Reading a nanobody interface on the bacterial protein CutA

An exposed aspartate marks this site. It sits in a loop of the target, between a tyrosine and a valine, and offers a negative charge beside backbone that a binder can pair with. To one side lie strands carrying a tyrosine, a tryptophan and several glutamates; to the other, a helix adds one more glutamate and ends in a threonine, a glutamine and a leucine. The target is the divalent-cation tolerance protein CutA from Gammaproteobacteria, and the binder is a nanobody. Structures and outcomes alike are calculated here; nothing has been measured.

Target sequence: MYQIVLCTCPSNEVANEIAEALVKQSIAACVNIISNVSSVYLWQGNIEKNVEVQLIIKSKAAIFKQLADTITQLHPYDVPEIIALDISKGNQDYLTWLDESIHTHD

Starting nanobody: QVQLQESGGGLVQAGGSLRLSCAASGRNLGKLDMGWFRQAPGTEREFVAAIEVRYGTTYYADSVKGRFTISIDKAKNTVYLQMNSLKPEDTAVYYCAALRIRTRGDYTIYWGQGTQVTVSS

Residues are numbered sequentially along each chain. In the starting model, binder R100 forms a salt bridge with target D78, while I101 and R102 pair with the same loop through their backbones. R104 reaches target E52 and E81, Y107 rests against W43, and in CDR2 R54 and Y55 both contact E17. From CDR1, the K31 side chain hydrogen-bonds to the backbone of T72, H75 and Y77. Each variant below is compared with the reference, meaning the best design so far.

The first variant is G105Y, in CDR3. G105 lies near target Y41 and W43 but makes only slight contact with them. The variant underperforms the reference in silico, so the starting design stays. The model does not place Y105 reliably, so its contacts cannot be read; a large aromatic side chain may simply be too bulky here.

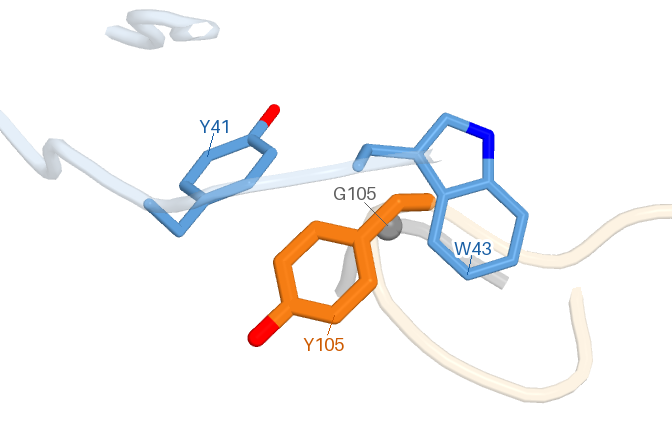
G105Y beside target Y41 and W43, with the old side chain in gray, the new one in orange and target residues in blue. Here and below, any dashes link polar atoms that lie close in one sampled model; the discussion ignores those that don't recur across predictions.

Next comes Y55L/G105S. Y55 hydrogen-bonds to target E17 from CDR2, and G105 is the same lightly engaged glycine. This pair is predicted to bind better than the reference and replaces it. L55 keeps only loose contact with E13 and E17, whereas the S105 side chain hydrogen-bonds to Y41 and E48 and its backbone to W43. A small polar residue plausibly suits this polar and aromatic patch, though the two substitutions are not separated.

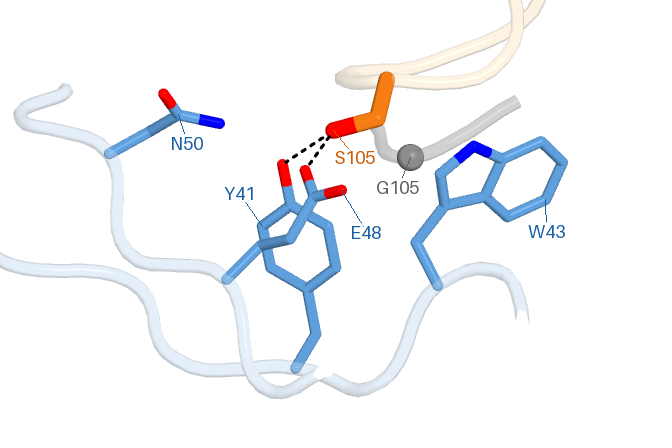
G105S, with target Y41, W43, E48 and N50.

R54Q/S105E/D106N changes three contact residues at once. R54 holds E17 by a salt bridge and hydrogen-bonds to the backbone of L74; S105 has the contacts just described; D106 lies against W43. In silico the variant falls far behind the reference, which is kept. None of the new side chains has a trustworthy position. Losing the positive charge opposite E17 and adding a negative one near E48 could both hurt, but their shares are unknown.

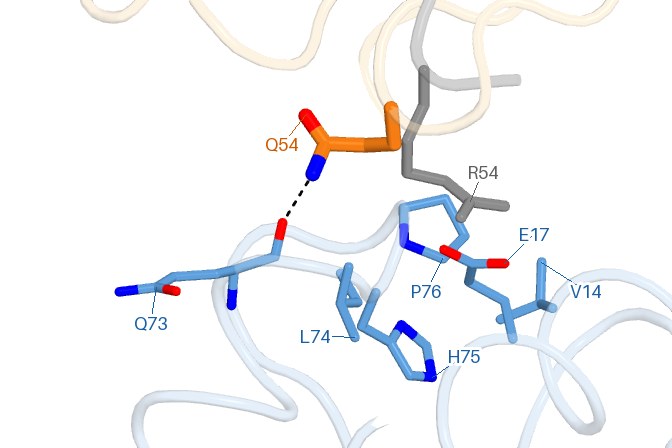
R54Q, with target V14, E17, Q73, L74, H75 and P76.

In L29V/G30Y/T103N, two substitutions fall in CDR1, where neither L29 nor G30 has a steady contact with the target. The third replaces T103 in CDR3, which only grazes Y77 and V79. The variant outperforms the reference in silico and takes its place. Y30 now hydrogen-bonds to the backbone of Q73, and N103 rests on Y77 and hydrogen-bonds to the backbone of V79. Nearby, binder R27 gains a salt bridge with D78. The added polar contacts are a reasonable explanation, but the gain belongs to the group.

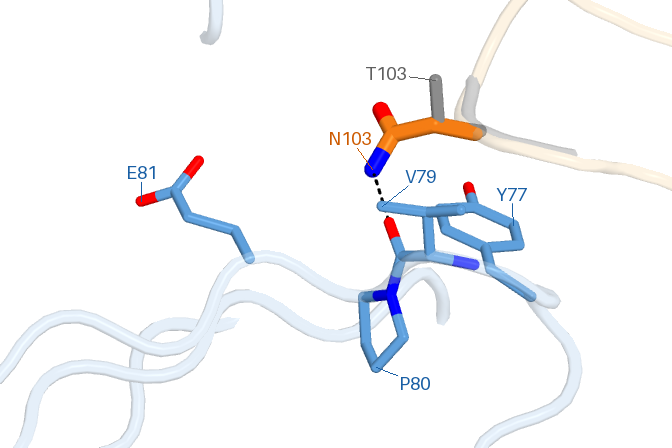
T103N, with target Y77, V79, P80 and E81.

D33T is a single substitution in CDR1, at a position with no steady target contact. It is predicted to bind better than the reference and is carried forward. T33 does not touch the target either, and the only recorded shift is that R54 leans on L74 rather than V14. The contacts do not explain the gain.

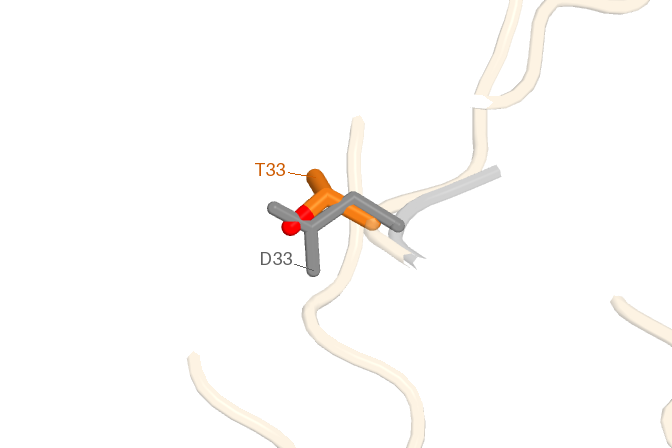
D33T, where no target residue is close enough to be drawn.

R100G/R104K alters two CDR3 arginines. R100 pairs with D78, and R104 forms salt bridges with E52 and E81 while lying against Y41, E52 and Y77. The variant is predicted to bind worse, so the reference is unchanged. G100 has no steady contact; K104 keeps both salt bridges but touches only Y41 along its length. Loss of the charge facing D78 is a likely contributor, though the lysine may also matter.

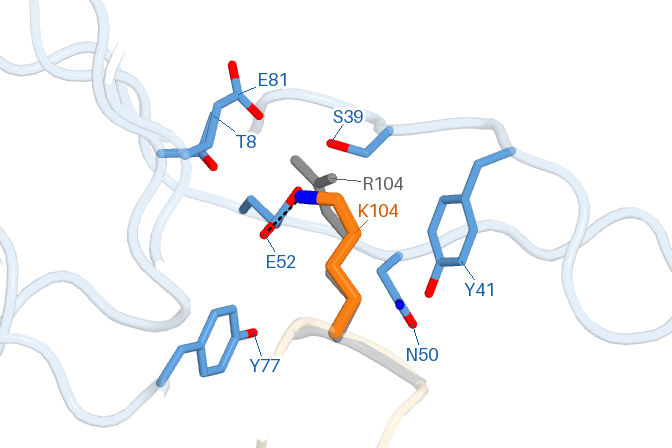
R104K, with target T8, S39, Y41, N50, E52, Y77 and E81.

R27G/I101V removes the CDR1 arginine that pairs with D78 and trims I101, which covers Y77 and bonds to D78 backbone to backbone. The variant performs on a par with the reference in silico, and the reference stays. G27 makes no steady contact, while V101 preserves both interactions of I101. The R27 salt bridge may therefore add little, perhaps because R100 also supplies positive charge near D78.

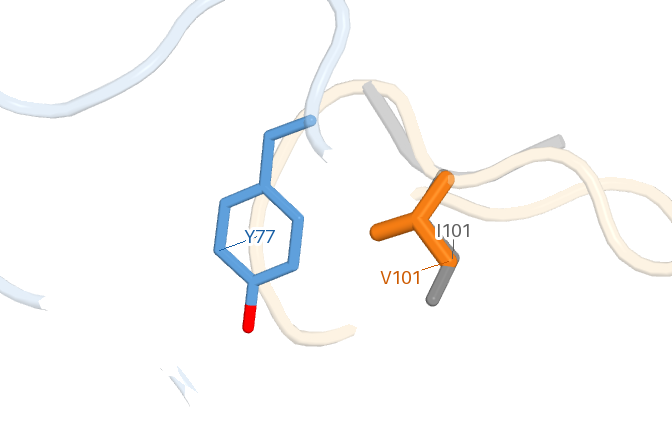
I101V from the double substitution, with target Y77.

I101V is then made alone, on the same contacts with Y77 and D78. Again the prediction is level with the reference, which remains in place. V101 still covers Y77 and keeps the backbone pairing, consistent with either medium-sized hydrophobic side chain being adequate.

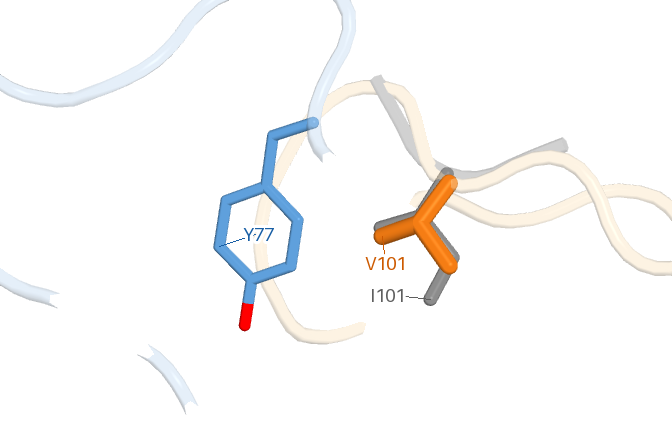
I101V as a single substitution, with target Y77.

Y30S/K31S/R104L strikes three polar anchors. Y30 hydrogen-bonds to both the side chain and backbone of Q73, K31 to the backbone of T72, H75 and Y77, and R104 pairs with E52 and E81. This variant is predicted to bind far worse and is not kept. Its side chains cannot be placed with confidence. Leucine cannot replace the charge of R104, and serine is much shorter than lysine, but the combined loss cannot be divided.

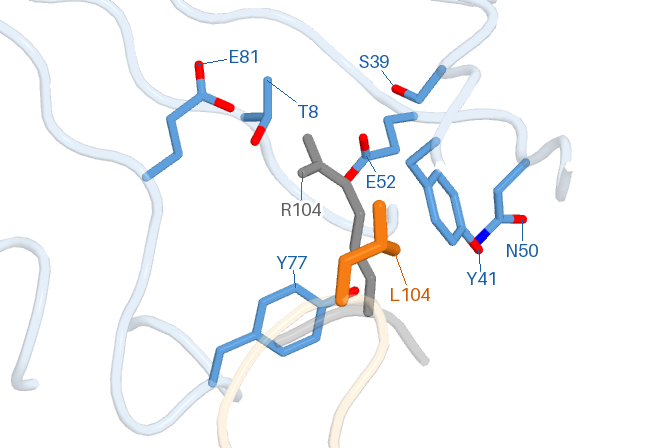
R104L, with target T8, S39, Y41, N50, E52, Y77 and E81.

K31I tests the lysine by itself, with its three hydrogen bonds to the backbone of T72, H75 and Y77. The variant underperforms by a wide margin in silico, leaving the reference as it was. No dependable arrangement emerges for I31. Isoleucine's side chain cannot hydrogen-bond, which probably accounts for much of the drop.

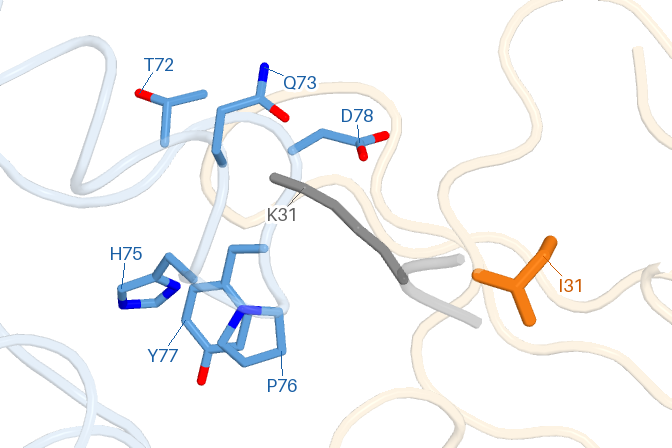
K31I, laid onto the earlier design's pose, with target T72, Q73, H75, P76, Y77 and D78.

R54H/N103T touches both sides of the interface: R54 with its E17 salt bridge and L74 contacts, and N103 with Y77 and the V79 backbone. It scores no differently from the reference in any meaningful way, so the reference is retained. H54 still hydrogen-bonds to E17 but loses L74, and T103 returns to slight contact with Y77 and V79. Histidine's retained polar contact may help make this exchange tolerable.

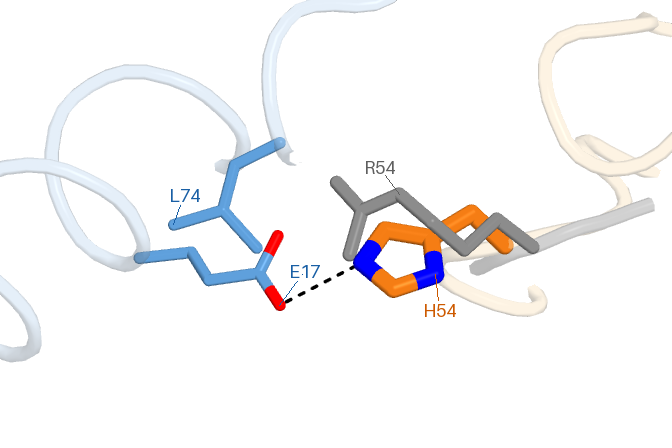
R54H, with target E17 and L74.

R27V/S105L pairs the D78-facing arginine with the serine that hydrogen-bonds to Y41, E48 and W43. The variant is predicted to bind worse, and the reference holds. V27 has no steady contact; L105 lies against Y41, W43 and E48 but makes no hydrogen bond. Since R27G is tolerated alongside I101V, the greasy side chain at 105 is the likelier problem, though not a proven one.

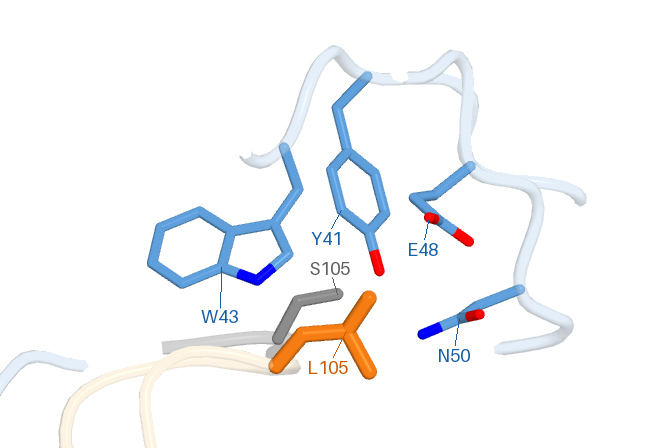
S105L, with target Y41, W43, E48 and N50.

D106F replaces a small acidic residue that lies against W43. Despite being a lone substitution, it is far worse than the reference in silico and is set aside. F106 covers both Y41 and W43, and Y30 gains contact with Q73. More aromatic contact thus accompanies a much poorer prediction, which the listed contacts do not explain.

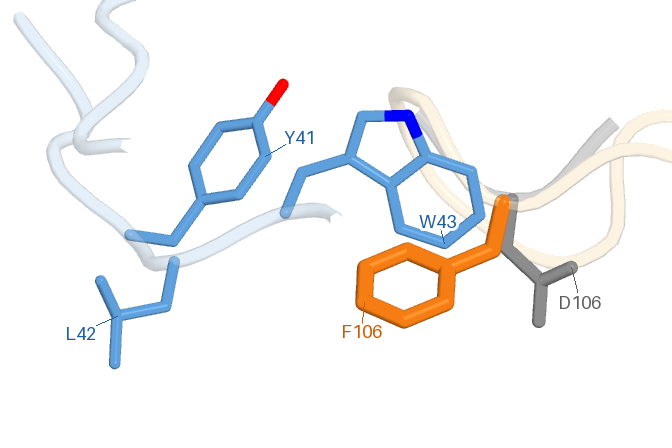
D106F, with target Y41, L42 and W43.

I101T/R102Y/S105G changes three CDR3 positions. I101 covers Y77, R102 pairs with D78 and V79 through its backbone and lies on V79, and S105 bonds to Y41, E48 and W43. The variant is predicted to bind worse, so the reference stands. T101 and Y102 keep the backbone pairings, but G105 retains only the one to W43, and N103 loses Y77 and V79. The missing serine hydrogen bonds are a plausible cause among several.

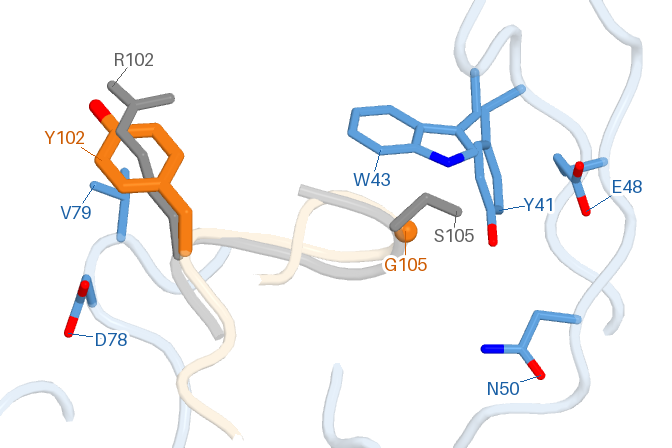
R102Y and S105G, with target Y41, W43, E48, N50, D78 and V79.

In Y30F/L55G/D106Y, Y30 begins with its Q73 hydrogen bonds, L55 with light contact to V14 and E17, and D106 with W43. The variant is predicted to bind far worse and is dropped. F30 only brushes Q73, G55 touches nothing steadily, and Y106 stays on W43 while hydrogen-bonding to the backbone of L42. Losing the tyrosine's polar group at 30 may contribute, but the contacts do not settle the cause.

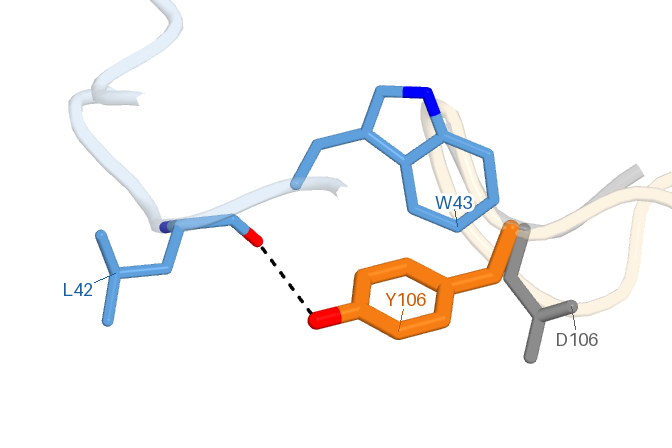
D106Y, with target L42 and W43.

R100F/R102S/D106E alters R100 at its D78 salt bridge, R102 on V79 and D106 on W43. In silico it trails the reference by a large margin, and the reference is unchanged. F100 still covers D78 but cannot pair with its charge; S102 keeps the backbone bonds without touching V79 otherwise; E106 still meets W43. The lost charge at 100 is one likely factor.

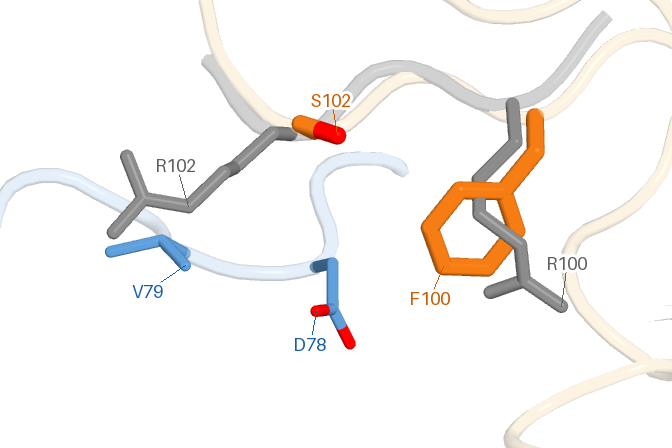
R100F and R102S, with target D78 and V79.

The best design is therefore the one reached with D33T. It carries L29V, G30Y, D33T, Y55L, T103N and G105S, and is predicted to bind far better than the start. Its modelled interface is only moderately confident, and whether it binds in reality is unknown.

Final nanobody: QVQLQESGGGLVQAGGSLRLSCAASGRNVYKLTMGWFRQAPGTEREFVAAIEVRLGTTYYADSVKGRFTISIDKAKNTVYLQMNSLKPEDTAVYYCAALRIRNRSDYTIYWGQGTQVTVSS

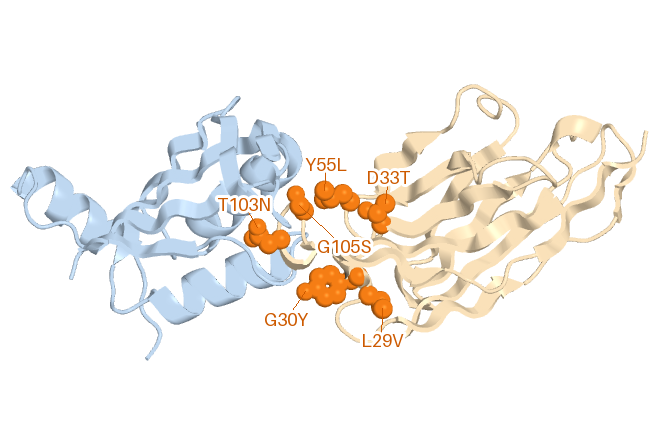
The whole final complex, with the target in pale blue, the binder in pale orange and side chains that differ from the start as orange spheres.

What this target wants, as far as the predictions show, is a polar, mostly positive binder surface. The clearest anchor is K31: they favor a long side chain that can hydrogen-bond to the backbone around T72, H75 and Y77, and disfavor isoleucine. Arginines at 100 and 104 suit the acidic D78, E52 and E81, though they were changed only in combination. Position 105 favors a small polar serine near Y41, W43 and E48; tyrosine fared worse alone, and glutamate, leucine and a return to glycine did so in company. Keep aspartate at 106, since every replacement accompanied a large predicted loss, even though only D106F isolates the effect and its cause is unclear. At 101, isoleucine and valine look interchangeable. Tyrosine at 30 is favored near Q73, with its share uncertain. R27, R54 and N103 seem more negotiable: R27G and R54H/N103T were tolerated, but R54Q appeared in a much poorer group. Threonine at 33 is favored without a visible contact to explain it. Above all, avoid trading polar contacts for greasy or aromatic bulk merely because it covers more of the target.